# Nanobody variants against a DUF4926 domain-containing protein

Target, a DUF4926 domain-containing protein: MDERFLVELTYKGEVLKYDAEVRNYGYVQKVAVDIDGLLVQFEPDEEGCYRALISPEQVNSKDNKLEIGLLQAIAQKLESLQP

Starting nanobody (numbered sequentially, not by an antibody scheme): QVQLVESGGGLVQPGGSLRLSCAASGFTLSPDNVQFMGWFRQAPGQGLEAVAAILIAGDSTYYADSVKGRFTISRDNSKNTLYLQMNSLRAEDTAVYYCAATLEGVVLRPSWFDYWGQGTLVTVSS

Folding the sequences together gives this model.
């Protein structure tokens, strides 16, 4: 079983829960987070700071309502879960 | 070669307004070239604070709580320029303001931004 876990956070006064999975690429780990059906990969830099990766197709879709603040909050939560 | 150049900073009284510009060269402001741009600021002796940001492909925006309702981020692709309209300025807005861009990814961490301008000083004082 791949490492799966729940990302739980408070955003704009609401408790939100997203399914997440650790994905290993050799010596690099990324975290895939399911944001209401939209799968977004987060990757750390060498200091352990995460960024959200959005594909060009996702960026160009006018139906996607990705909140920058939510992505930031998820990244910060992932950073807090590091041992 | 990619360059970001800020302008429009200066001395202004509290309650005043300024518009900052960030002229890009070496690439065009399009979703194919840059995904995410923003403005950061650094007050003396402080770290960098994200002020406002925009997704190039969807015009989704972000504002820090301290500037919401007073600042507006925008862009003009025909002039290859990002803007920050700053209204109702306060002394605590005094800082060096930086324009930054990242080609891939979305997050308000300075370490992930690929290109930075030199900064423009905004001083809000009587």
């Amino acid at each position: 079983m791949d490492e799966r876990f729940l990302v739980e956070l408070t955003y704009k006064g609401e408790v939100l829960k997203y399914d997440a999975e650790v994905r290993n690429y050799g010596y690099v780990q990324k975290v895939a987070v399911d944001i209401d059906g939209l799968l977004v990969q987060f990757e750390p830099d060498e200091e352990g700071c995460y960024r959200a990766l959005i594909s060009p197709e996702q960026v160009n879709s006018k139906d996607n309502k990705l909140e920058i603040g939510l992505l930031q909050a998820i990244a910060q939560k992932l950073e807090s879960l590091q041992p | 070669q990619v360059q970001l150049v800020e302008s429009g900073g200066g001395l202004v009284q509290p309650g005043g307004s300024l518009r900052l510009s960030c002229a890009a060269s070496g690439f065009t402001l399009s979703p194919d070239n840059v995904q995410f741009m923003g403005w950061f600021r650094q007050a003396p002796g402080q770290g960098l604070e994200a002020v406002a940001a925009i997704l190039i492909a969807g015009d989704s925006t972000y504002y820090a709580d301290s500037v919401k309702g007073r600042f507006t981020i925008s862009r003009d692709n025909s002039k290859n320029t990002l803007y920050l309209q700053m209204n109702s300025l306060r002394a605590e807005d005094t800082a060096v303001y930086y324009c930054a861009a990242t080609l891939e990814g979305v997050v308000l961490r300075p370490s992930w931004f690929d290109y930075w301008g030199q900064g423009t000083l905004v001083t809000v004082s009587s």

The structures were computed, and every binding outcome was inferred from them without any measurement.

## Round 1: R109S and W112Q

Together, the CDR3 replacements R109S and W112Q left predicted affinity about the same, and neither was kept. R109 had touched target C49 and formed a salt bridge with target E79, whereas serine found no steady partner. W112 had lain against target E43, P44, D45, Y50 and R51 and hydrogen-bonded to the C49 backbone. Glutamine instead touched target C49 and formed hydrogen bonds with Y50 and R51.

Elsewhere, binder V34 gained contact with target I54, S55 and P56, while binder Q35, L55 and V106 lost contacts. The gains may have offset the losses.

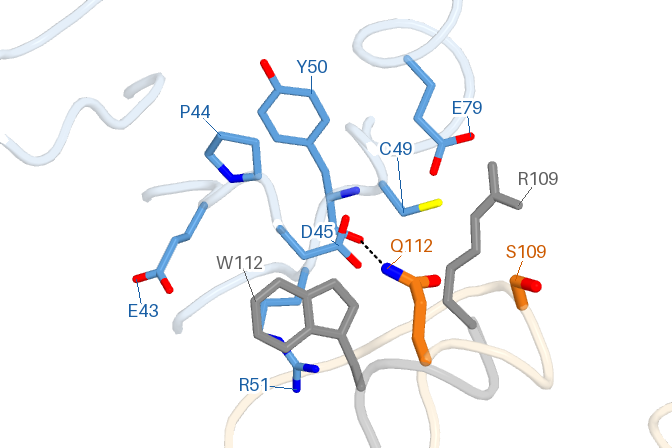
R109S and W112Q near target D45, C49, R51 and E79, with old side chains gray, new ones orange and target residues blue. These views use one predicted model apiece and draw its polar contacts as dashes; only those that persist from model to model count as bonds in the text.

## Round 2: G105L

G105L in CDR3 ranked far lower than the running best, still the starting design. Glycine had only grazed target R51, A52 and L53, and the leucine variant could not be placed reliably. The flanking binder residues both made backbone hydrogen bonds to this target strand, so there was probably little room for a side chain.

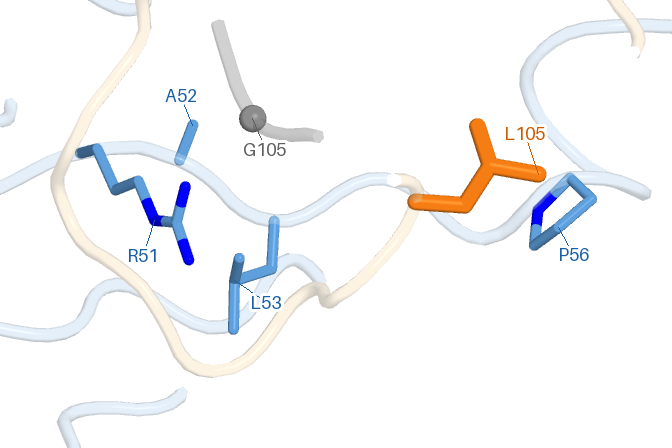
G105L laid onto the earlier design's pose, beside target R51, A52 and L53.

## Round 3: Y62I

Predicted binding was weaker with Y62I in CDR2. Tyrosine had rested against target I68, but isoleucine yielded no dependable model of the complex. Although hydrophobic, the shorter, branched side chain may have lacked the ring's reach.

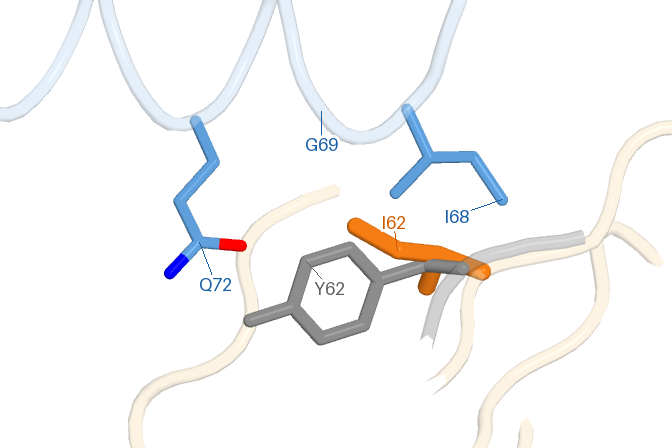
Y62I with target I68, G69 and Q72.

## Round 4: Q35D

Q35D in CDR1 ranked about level with the running best and was not carried forward. Glutamine had hydrogen-bonded to the backbone of target I54, a residue that aspartate merely brushed. That bond therefore seemed to contribute little.

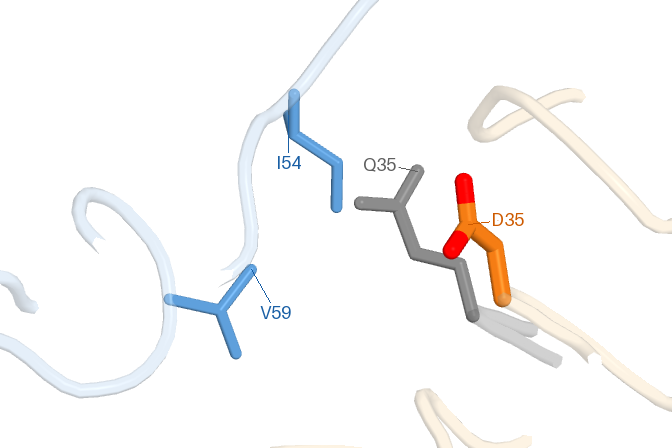
Q35D beside target I54 and V59.

## Round 5: W112E

W112E in CDR3 decreased predicted affinity. Tryptophan had covered a patch including target E43 and D45, and the glutamate variant had no well-defined placement. Repulsion from these acidic residues was a plausible cause, since neutral glutamine had been tolerated here, albeit alongside R109S.

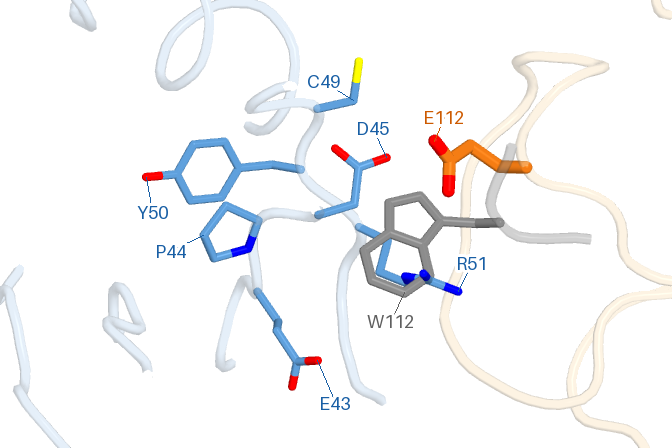
W112E among target E43, P44, D45, C49, Y50 and R51.

## Round 6: L108G

L108G in CDR3 was predicted to weaken binding greatly. Leucine had leaned on target Q72 and hydrogen-bonded to it through its own backbone; with glycine, the binder's position became uncertain. Glycine could in principle make the same bond, which pointed to lost side-chain contact or a more flexible loop.

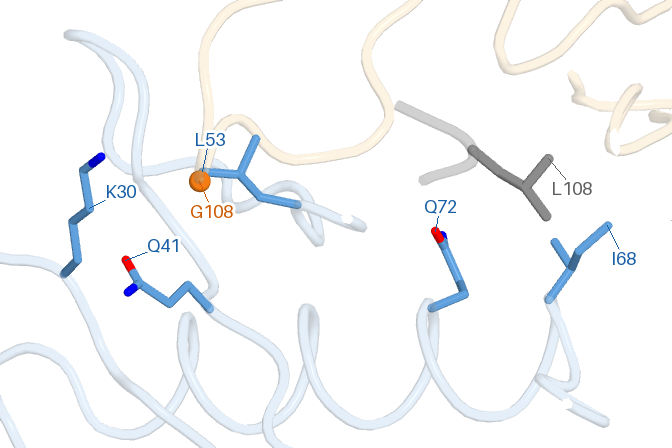
L108G superimposed on the earlier design's pose, with target L53, I68 and Q72.

## Round 7: L55Y and E104I

Combining L55Y in CDR2 with E104I in CDR3 made predicted binding much weaker. L55 had contacted target I68, while E104 had touched target L53 and made a backbone hydrogen bond to target R51. No trustworthy arrangement emerged for the variant. Crowding by the larger tyrosine was possible, but the effects of the two replacements could not be separated.

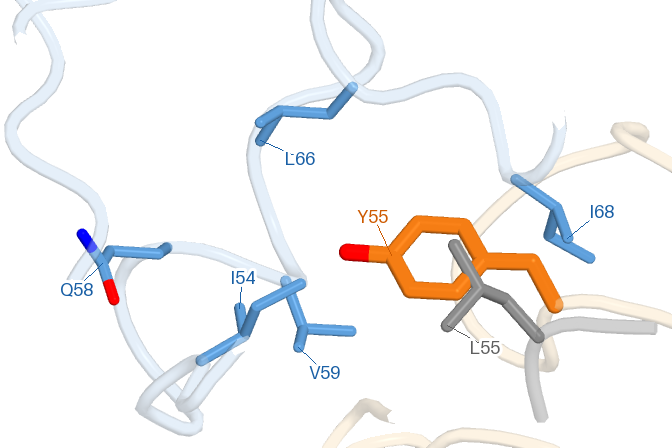
L55Y near target I54, V59, L66 and I68.

## Round 8: Q35M and F36L

With Q35M and F36L in CDR1, predicted affinity increased, and this variant became the running best. Methionine exchanged glutamine's hydrogen bond to the target I54 backbone for packing along I54, S55 and P56. Leucine preserved phenylalanine's contact with target I68. Binder P31 also reached target P56, while binder E104 lost touch with target L53.

A flexible, nonpolar side chain may have suited the surface around target I54 and P56, although neither replacement was tested alone.

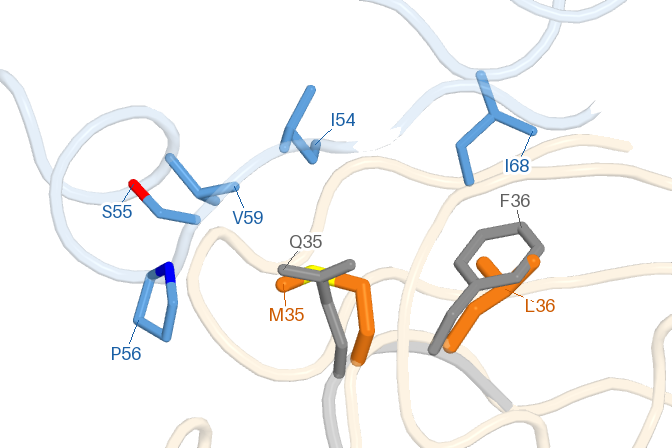
Q35M and F36L with target I54, S55, P56 and I68.

## Round 9: V106R

Predicted affinity decreased sharply with V106R in CDR3. Valine had nestled against target I54, I68 and L71, its backbone hydrogen-bonded to that of target A52. The arginine variant had no reliable binding geometry, probably because a long, charged side chain fitted poorly into this hydrophobic cluster.

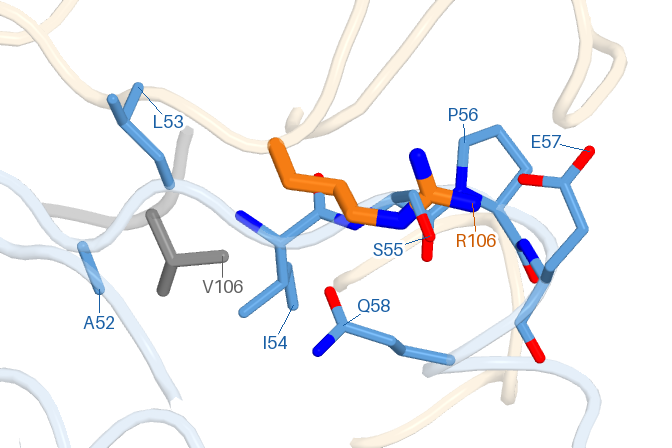
V106R overlaid on the earlier design's pose, alongside target A52 through Q58.

## Round 10: V106L

V106L ranked far below the running best. Valine's fit against target I54, I68 and L71 gave way to a complex that could not be modelled with confidence. Leucine is also hydrophobic, so the site appeared to select for shape, perhaps valine's small size and branching close to the backbone.

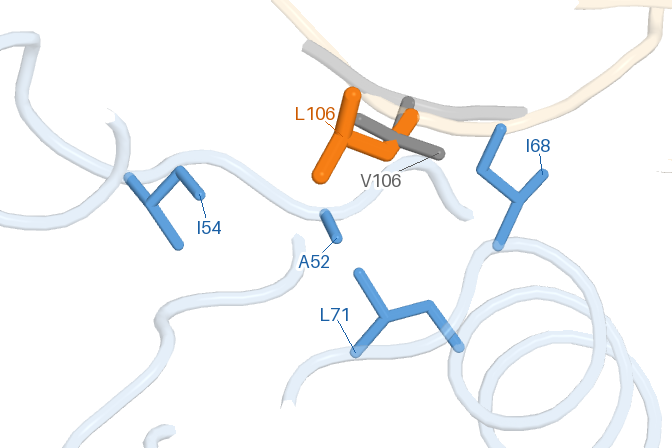
V106L with target A52, I54, I68 and L71.

## Round 11: A57L

The CDR2 replacement A57L was predicted to weaken binding. Leucine retained alanine's contact with target V59 and added target N60, but binder P31 parted from target P56, and binder M35 from target I54. Accommodating the branched side chain may have disturbed the neighbouring CDR1 contacts.

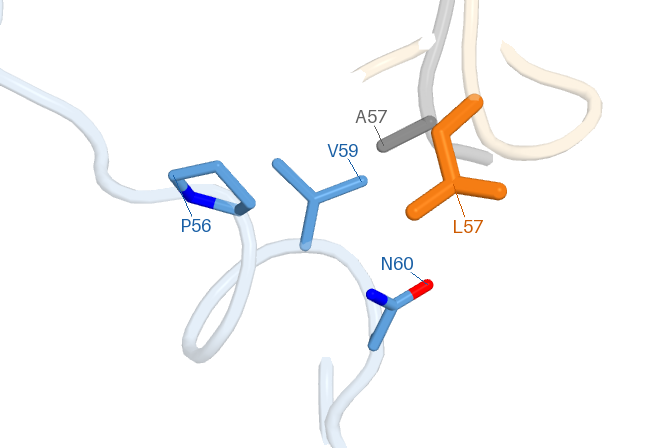
A57L beside target P56, V59 and N60.

## Round 12: V107S

V107S in CDR3 made predicted binding much stronger and joined Q35M and F36L in the running best. Serine lay against target R51 as valine had, and binder W112 gained packing with target C49. These small shifts did not explain so large an effect. A polar side chain may have been better suited to the surroundings of the target's charged R51.

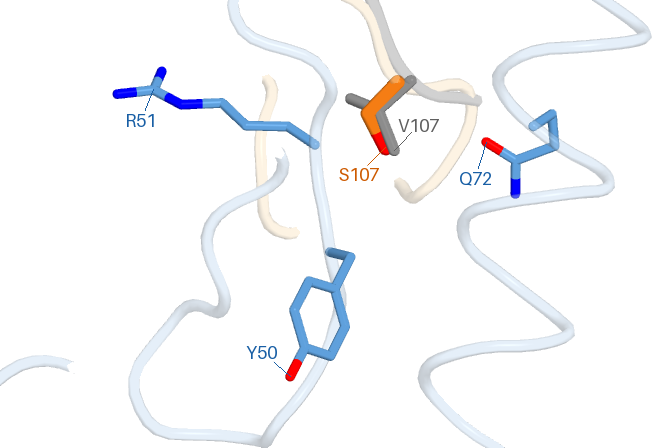
V107S with target Y50, R51 and Q72.

## Round 13: S107R

Predicted affinity was essentially unchanged by S107R, so serine stayed. Arginine kept the contact with target R51 and extended to target Y50 and A75. It also hydrogen-bonded to the target's Y50 backbone and Q72 and formed a salt bridge with target E79.

Meanwhile, binder S111 lost its hydrogen bond to target D45, and binder W112 its bond to the target C49 backbone. These losses, with the cost of immobilising a long side chain, may have cancelled the gains.

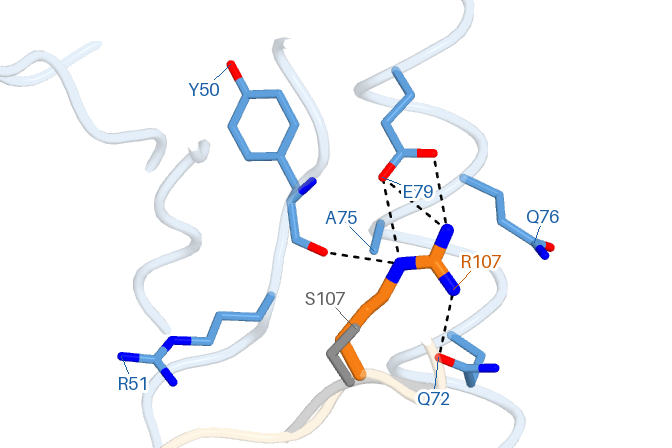
S107R among target Y50, R51, Q72, A75 and E79.

## Round 14: R109Y

R109Y in CDR3 ranked higher and was carried into the running best. Arginine's salt bridge with target E79 was replaced by a hydrogen bond, and tyrosine lay against target Y50, Q72 and E79 while maintaining contact with C49. Binder Y62 picked up target G69, though binder W112 lost packing with target C49 and Y50.

The ring spanned a target strand and helix, and this broader fit plausibly outweighed the lost charge pair.

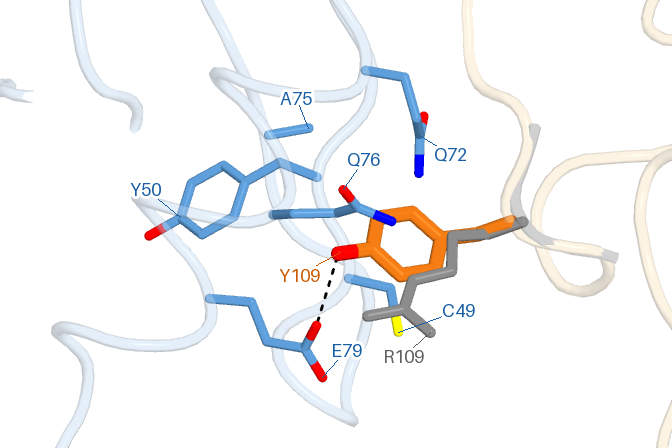
R109Y with target C49, Y50, Q72 and E79.

## Round 15: A57Q

A57Q in CDR2 made little difference to predicted binding and was not kept. In the running best, alanine now touched target P56 and made a backbone hydrogen bond to target N60, and glutamine did the same. Binder S60 gained a hydrogen bond to target N60, and binder Y109 reached target A75, without evident benefit. Tolerance of glutamine suggested that leucine's problem had been shape or polarity more than size, although the backgrounds differed.

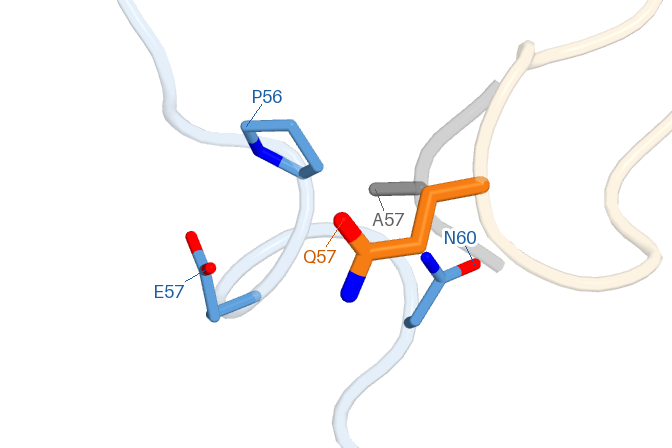
A57Q near target P56, E57 and N60.

## Round 16: V106F

With V106F in CDR3, predicted affinity decreased, and valine was retained. Phenylalanine preserved the backbone bond to target A52 and the contacts with target I54, I68 and L71, and added Q72. However, binder L36 and L108 both lost target I68, and binder Y62 lost target G69. The ring may have held its place by pushing its neighbours away from the target helix.

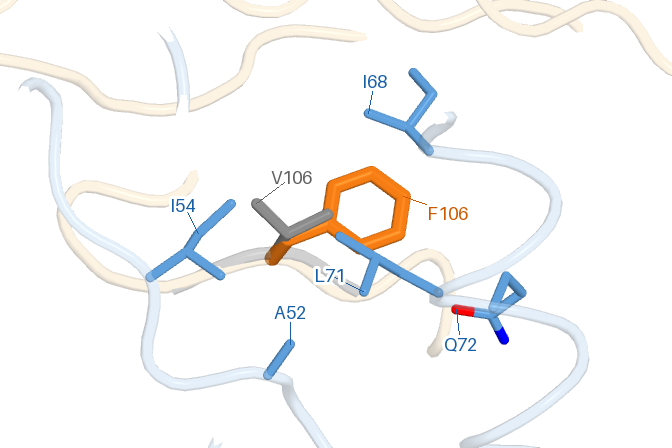
V106F among target A52, I54, I68, L71 and Q72.

## The design with Q35M, F36L, V107S and R109Y

The best design overall ranked far higher than the start and had this sequence: QVQLVESGGGLVQPGGSLRLSCAASGFTLSPDNVMLMGWFRQAPGQGLEAVAAILIAGDSTYYADSVKGRFTISRDNSKNTLYLQMNSLRAEDTAVYYCAATLEGVSLYPSWFDYWGQGTLVTVSS

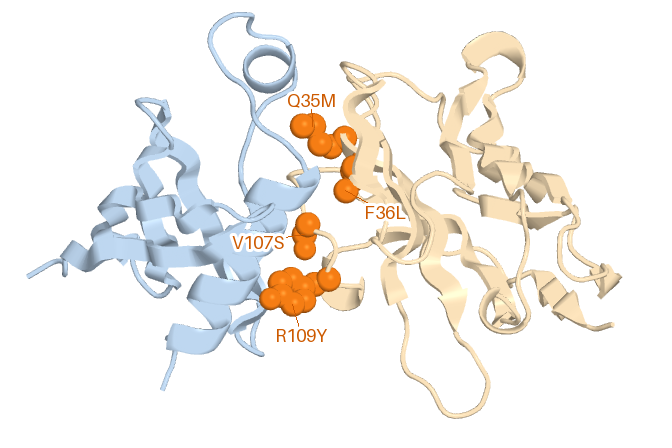
The whole final complex, with the target pale blue, the binder pale orange and side chains that differ from the start as orange spheres.

## What the predictions favored

In the confidently predicted final interface, CDR3 carried much of the contact. Binder E104 and V106 made backbone hydrogen bonds to target R51 and A52, and the predictions favored glycine between them and compact valine against target I54, I68 and L71. They preferred a polar residue at binder position 107, where serine ultimately hydrogen-bonded to the target Y50 backbone, followed by leucine at 108 against target I68 and Q72 and tyrosine at 109 toward target E79. Binder S111 and W112 covered the patch around target D45.

Outside CDR3, the predictions favored the nonpolar binder pair M35 and L36, facing target I54, P56 and I68, with binder L55 and aromatic Y62 also gathered around I68. Alanine sufficed at binder position 57.

The binder changes they disfavored were leucine at 57 or 105, larger side chains at 106, glycine at 108, isoleucine at 62, a negative charge at 112, and L55Y combined with E104I. Added contacts were not enough to raise predicted affinity, particularly when neighbouring residues lost their own.